Designing a nanobody against a DUF1493 family protein

A histidine sits on one of the strands that form our site, on a surface that mixes acidic, basic and small side chains. The target is a DUF1493 family protein from Nevskiaceae, possibly a single domain of it, and the binder is a 123-residue nanobody.

The target sequence: MLKELKDSALSLAFKAFLNEKFKDYGEVLDCEFDTTANRLSLHALLRGESAPVSAAVERYKIKRDVAGAYIVLHELSSSREWLTRLLNALFAGKRYAVPAAVGALL

The starting nanobody: QVQLVETGGGLVQAGGSLRLSCVASGGDFRTLMMGWFRQAPGKERDFVAGIIIGSGNTYYQDSVKGRFTISRDNAKNTVYLQMNSLKPEDTAVYYCKADVGDYSRGGRIIEVWGRGTLVTVSS

Predicted starting complex, target first:
Amino acid sequence: MLKELKDSALSLAFKAFLNEKFKDYGEVLDCEFDTTANRLSLHALLRGESAPVSAAVERYKIKRDVAGAYIVLHELSSSREWLTRLLNALFAGKRYAVPAAVGALL
Amino acid sequence: QVQLVETGGGLVQAGGSLRLSCVASGGDFRTLMMGWFRQAPGKERDFVAGIIIGSGNTYYQDSVKGRFTISRDNAKNTVYLQMNSLKPEDTAVYYCKADVGDYSRGGRIIEVWGRGTLVTVSS
Repeated sequence: MLKELKDSALSLAFKAFLNEKFKDYGEVLDCEFDTTANRLSLHALLRGESAPVSAAVERYKIKRDVAGAYIVLHELSSSREWLTRLLNALFAGKRYAVPAAVGALL
Repeated sequence: QVQLVETGGGLVQAGGSLRLSCVASGGDFRTLMMGWFRQAPGKERDFVAGIIIGSGNTYYQDSVKGRFTISRDNAKNTVYLQMNSLKPEDTAVYYCKADVGDYSRGGRIIEVWGRGTLVTVSS
């Protein structure tokens, strides 16, 4: 599959997932996978703030077992130092199940 | 070290137009997002417009929609703010902001600001 098509499909799916899951906290404005670099970036407008923030997973890994595919987030960053600390405290080093269709693209 | 330089500010009559430019330079970085903020005297710095460099998607504060347009020239690391139908309430110092990452070293994102350019809209 062409890299641009795969990355676009992943980006749309993940954006939709985040917007459904976290709709009470803000809106994801854009989400971009780079499956060659194993990086993911996004931009969000957080509730109560006037300007979007930029955030990224600087490195992820895909793990697979008999139950399905998982993503492990190794390092996160953002345009706000407090948010960078929060994202790493909440998400770094943990694994998350991904839908089978998303896993097939990864 | 990344630096942002704004140009294009000045004095304009209400109903007029100005075009602001912001050039990002210096260092080894990747630009993720650029945007414009403004600060009127005695007020907090407010978001005006932003553009995501990868996708080209744009975002605007409601008060400027339809009047202001943000655009980019990626070859020059430059964003523009075309300001039309200017009103006295648009008077402010306009600041460029960039979210940049050193993608070659794992890509820690930082926020960089310009020094600002004054826009005065007379009635």

The structures here are all models, and every effect on binding is a prediction from scoring their interfaces, with nothing measured. Numbering runs sequentially along each chain, without an antibody scheme.

At the start, the binder's CDR2 lies by the target's L29, D30 and that histidine, H43. Framework phenylalanines meet the target loop from S50 to P52, and CDR3 reaches S54 to A56 and S77 to R80. Each variant changes the binder and is compared with the baseline, the best design so far.

1. We begin in CDR3 with I109S, which is predicted to be severely damaging. The isoleucine lies across the target's S54 to A56 and S77 to S79, and with serine the model finds no reliable way to dock the nanobody. These small residues probably need a sizeable nonpolar partner.

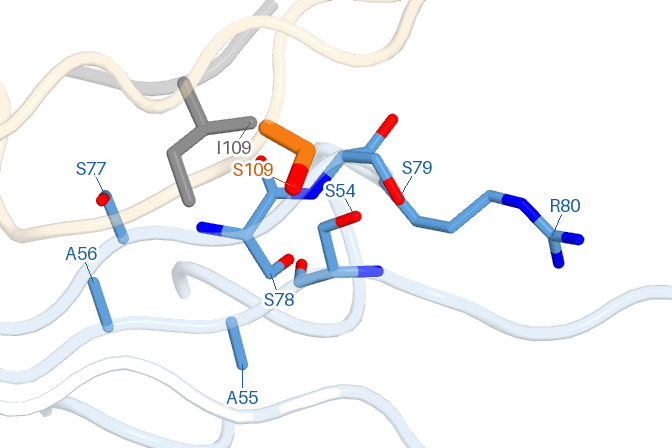
I109S laid onto the earlier pose by target S54 to A56 and S77 to R80, with the old side chain gray, the new one orange and target residues blue. These views use one predicted model apiece and draw its polar contacts as dashes; the text goes by what most predictions agree on, which may be fewer bonds.

2. G101R, also in CDR3, is predicted to bind better. Glycine has no consistent contact, whereas arginine forms a salt bridge with the target's E58 and rests against its R39. The new attraction seems to outweigh the nearby positive charge. This becomes the baseline.

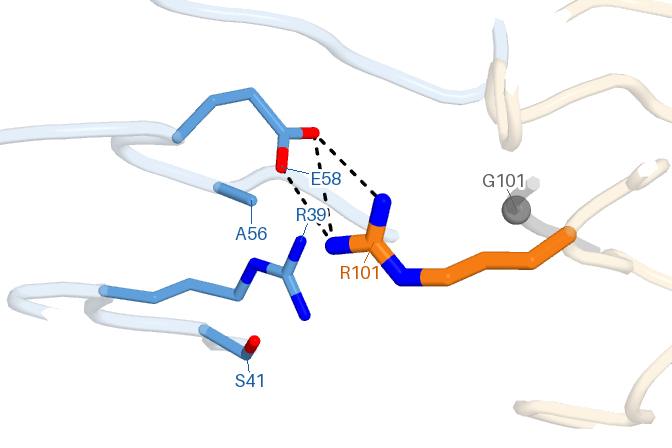
G101R with target R39, S41, A56 and E58.

3. Further along the loop, G107K is predicted to be neutral. Glycine makes no lasting contact, and lysine only brings a positive charge near the target's R39, with no acidic partner. We keep glycine.

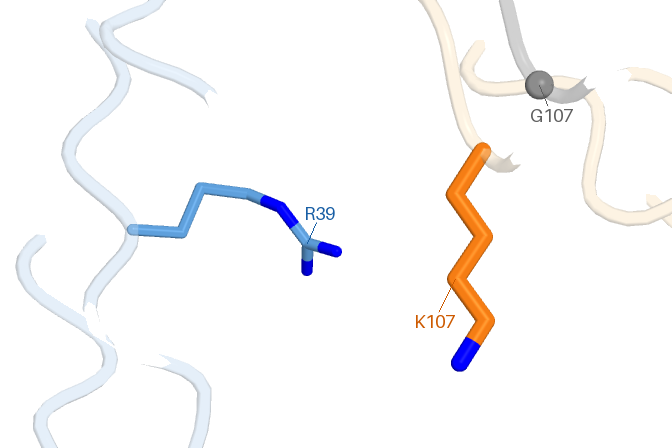
G107K with target R39.

4. Next door, R108L is predicted to be harmless, though no improvement. Neither side chain holds a contact with the target in these models, which may be why swapping charge for a nonpolar group matters so little. Arginine stays.

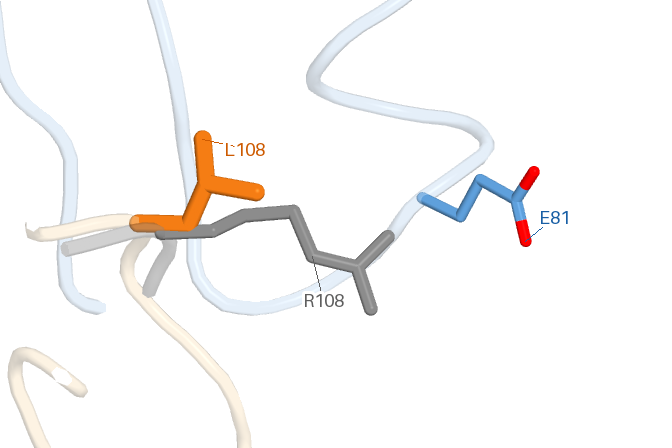
R108L with target E81.

5. Moving to CDR2, S55I is predicted to bind worse. Serine hydrogen-bonds to the target's D30, while isoleucine merely leans against it, a likely poor match for a carboxylate. The binder's I52 also loses its contact with D30, and a new salt bridge from binder R30 to target E32 does not compensate. We keep serine.

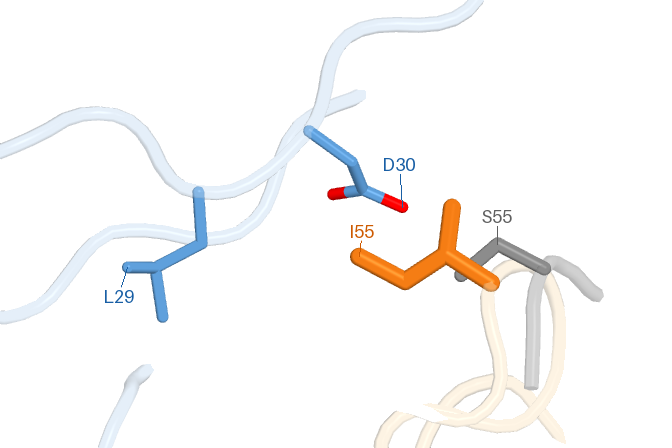
S55I with target L29 and D30.

6. At the same position, S55N is predicted to be tolerated, with no clear gain. Asparagine preserves the hydrogen bond to the target's D30, so its amide apparently does the hydroxyl's job. The baseline stands.

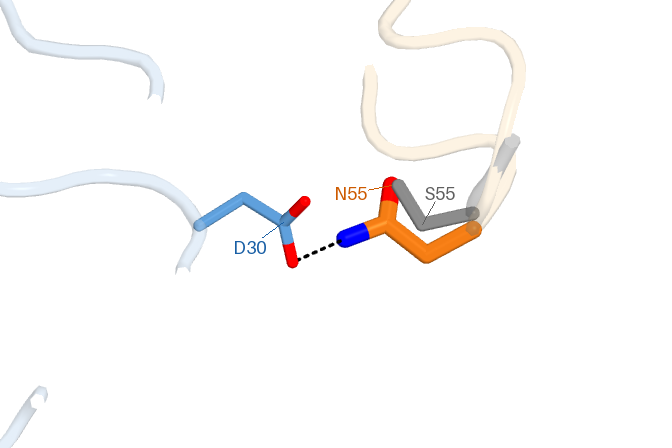
S55N with target D30.

7. With D99W, in CDR3, the nanobody is far less likely to bind, by the model. Aspartate fits against the target's S54 and S79 and hydrogen-bonds to both. Tryptophan yields no trustworthy complex, plausibly because its large ring neither fits there nor replaces those bonds. Aspartate stays.

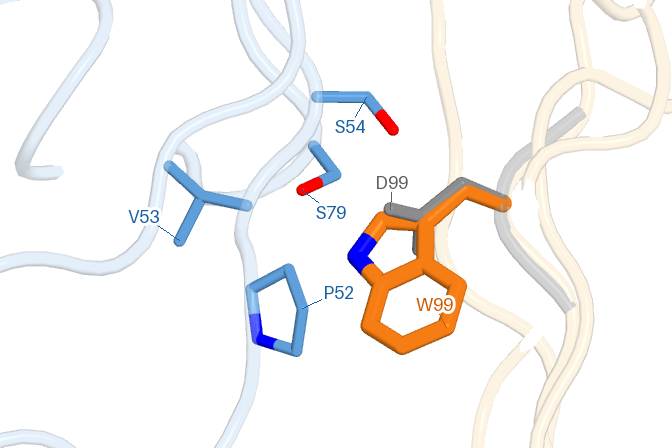
D99W laid onto the earlier pose, with target P52, V53, S54 and S79.

8. K97V, at the base of CDR3, is predicted to be strongly deleterious. The lysine's only notable interaction is its proximity to the like-charged target R80, yet valine leaves the model unable to place the binder with confidence. The contacts do not explain this, though lysine might support the loop's shape. We retain it.

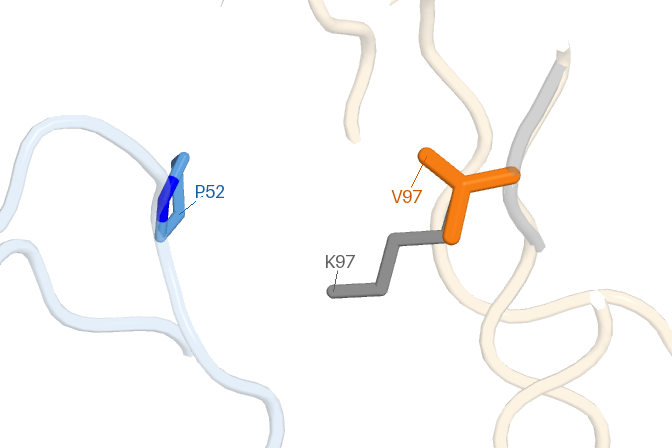
K97V laid onto the earlier pose, with target P52.

9. Back in CDR2, G54R is predicted to be advantageous. Where glycine has no regular contact, arginine forms salt bridges with the target's D30 and E32, lies along E32 and hydrogen-bonds to the backbone of C31. A long, positive side chain with several donors suits this acidic stretch. The baseline now carries G54R+G101R.

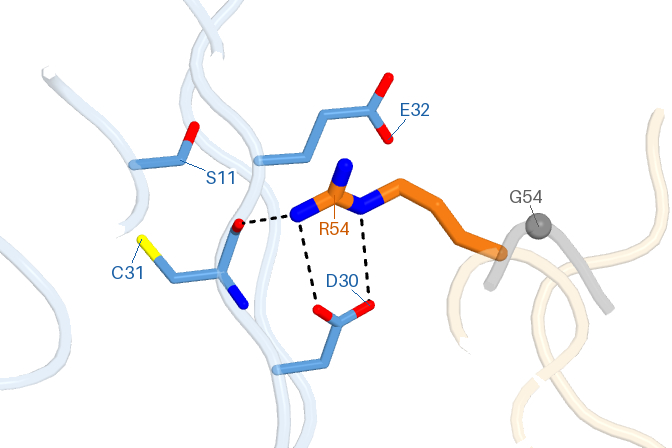
G54R with target S11, D30, C31 and E32.

10. For S55T, the prediction is neutral. In the current baseline, serine only grazes the target's D30, and threonine makes fuller contact while still offering a hydroxyl. Taken with asparagine and isoleucine, this suggests that the position prefers a polar group. Serine remains.

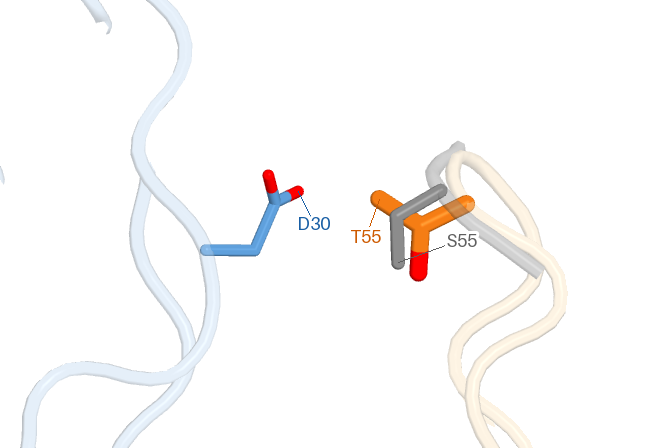
S55T with target D30.

11. G107K, tried on this newer baseline, is predicted to be tolerated but brings no benefit. Glycine and lysine alike only brush the target's E58, and no salt bridge forms. Again we keep glycine.

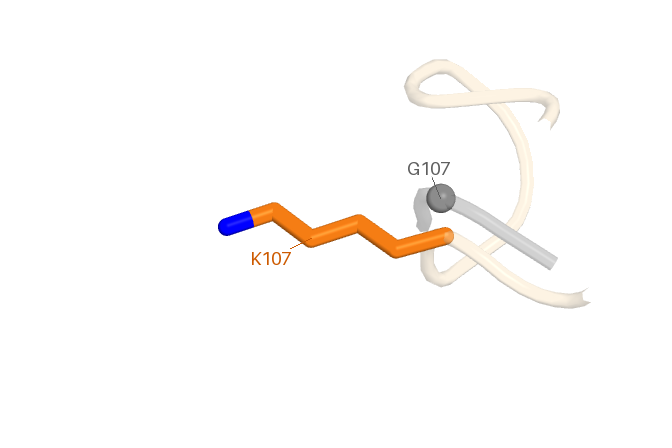
G107K, with no target residue close enough to be drawn.

12. R54Y is predicted to be harmful. Tyrosine still rests against the target's E32 but gives up the salt bridges and the bond to the C31 backbone. Other contacts shift too: binder S55 regains its hydrogen bond to target D30, while binder R101 loses one to target S41. Bulk alone seems insufficient here, and arginine stays.

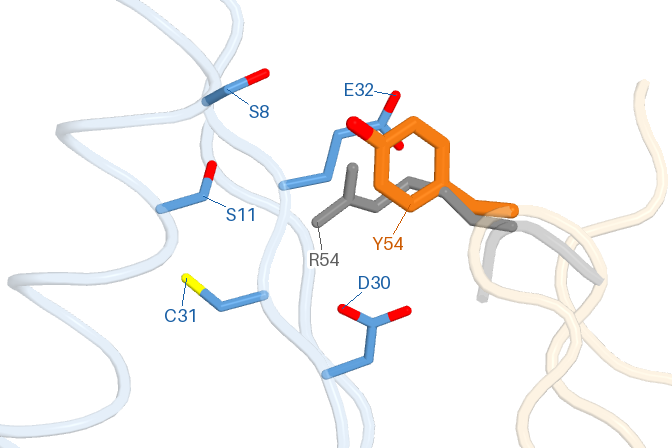
R54Y with target S8, S11, D30, C31 and E32.

13. Returning to CDR3, I109A is predicted to bind much worse. Isoleucine covers the target's S54, A55, S78 and S79, whereas alanine only skims the last two. The binder's R101 also loses its bond to target S41. Since alanine is nonpolar, this result and the serine one together point to a need for size. We keep isoleucine.

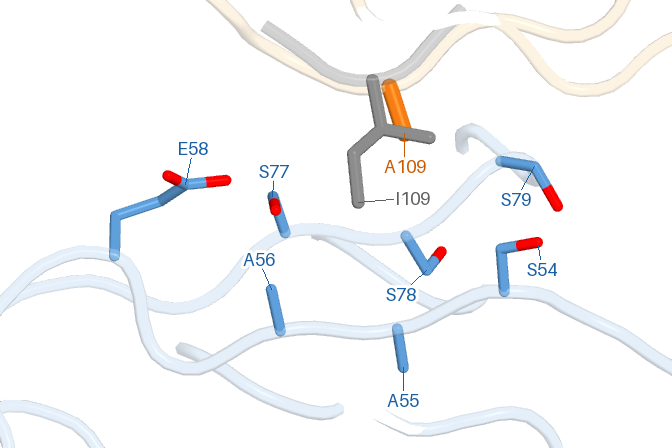
I109A with target S54 to A56, E58 and S77 to S79.

14. The model predicts I52G, in CDR2, to be highly damaging. Isoleucine nestles against the target's L29, D30 and H43, and glycine hardly reaches the latter two. Binder D99 and R101 also lose hydrogen bonds to target S79 and S41, suggesting that this side chain helps seat the whole nanobody. Isoleucine stays.

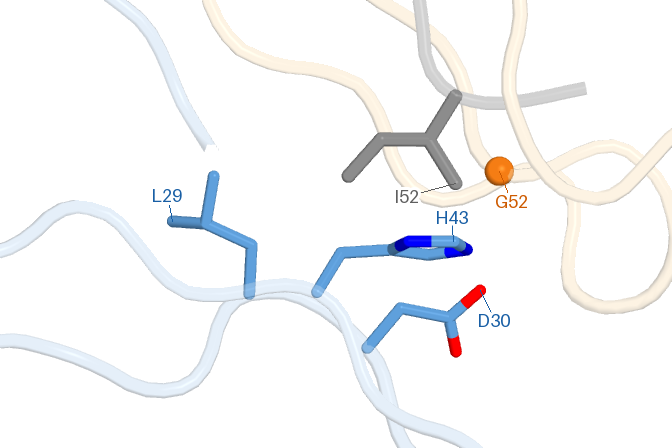
I52G with target L29, D30 and H43.

15. R101K is predicted to be very harmful. Arginine pairs with the target's E58, hydrogen-bonds to S41 and lies against R39. Lysine retains only the like charge near R39, so arginine's reach and flat, donor-rich tip probably matter beyond its charge. We keep arginine.

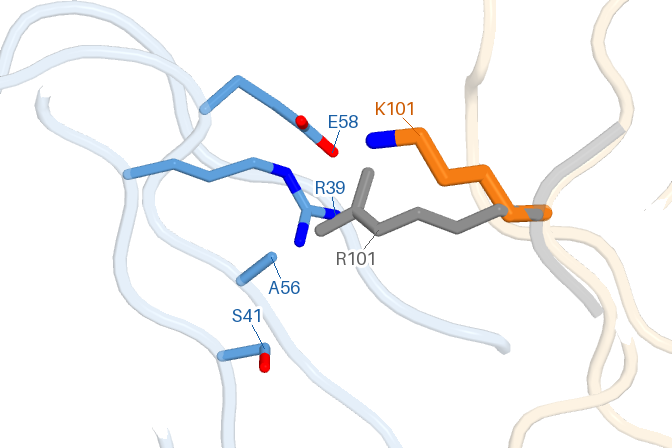
R101K with target R39, S41, A56 and E58.

16. In CDR2, Y59V is predicted to be beneficial. Tyrosine contacts the target's L29 and P52, and valine keeps only P52. However, binder N57 gains a hydrogen bond to the L29 backbone, and binder S55 moves against target D30. The smaller side chain may let the loop settle closer. Valine joins the baseline.

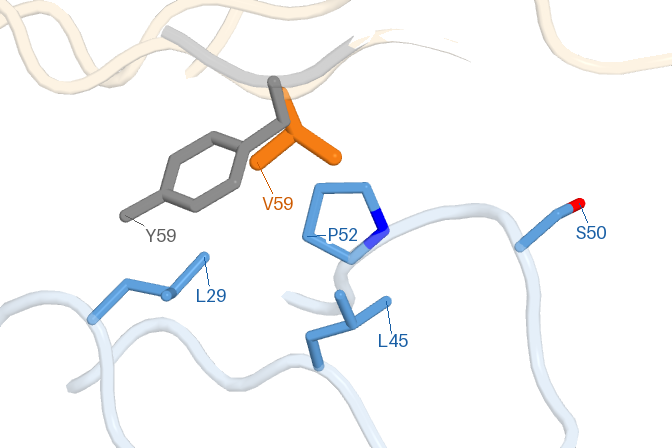
Y59V with target L29, L45, S50 and P52.

17. In CDR1, R30K is predicted to be neutral. Both side chains form a salt bridge with the target's E32, so a positive charge seems to be enough here. The baseline keeps arginine.

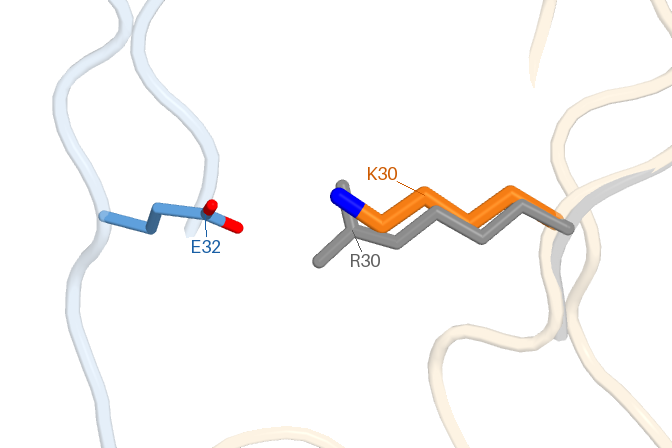
R30K with target E32.

The best design overall is G54R+Y59V+G101R. It is predicted to bind far better than the starting nanobody, and its interface is modelled with confidence.

Its sequence: QVQLVETGGGLVQAGGSLRLSCVASGGDFRTLMMGWFRQAPGKERDFVAGIIIRSGNTVYQDSVKGRFTISRDNAKNTVYLQMNSLKPEDTAVYYCKADVRDYSRGGRIIEVWGRGTLVTVSS

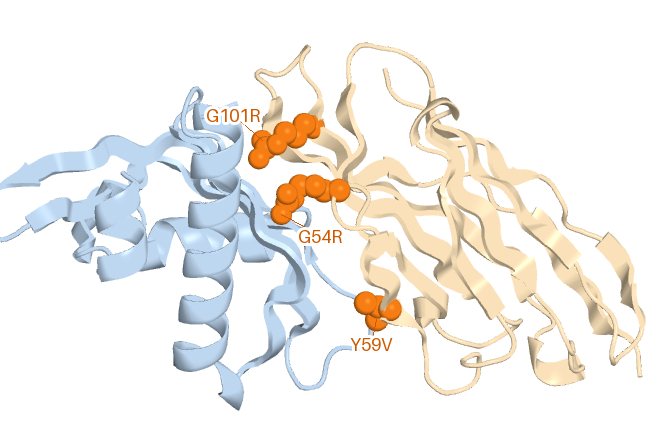
The final complex, with the target pale blue, the binder pale orange and the side chains that differ from the start as orange spheres.

So what does this target want? The predictions favor substantial nonpolar side chains at binder positions 52 and 109, with I52 against the target's L29, D30 and H43, and I109 over its A55, S78 and S79. They also favor D99 between the target's S54 and S79, and retaining K97, although its role is unexplained.

At the acidic spots, the predictions favor arginine: binder R54 by the target's D30 to E32, and binder R101 by its E58. Position 30 accepts arginine or lysine, position 55 suits a small polar residue, and position 59 does better with valine than tyrosine. Positions 107 and 108 tolerate the substitutions tried, although R108 pairs with target E75 in the final model. Binder M33, F37 and F47 cover the target's S50 to V53, and binder E111 pairs with target R80, but none of these is tested.

By the model, what we should avoid is shrinking either isoleucine, putting a large ring at 99, or placing a purely nonpolar side chain at 55 or 97. Nor should we expect tyrosine at 54 or lysine at 101 to stand in for arginine.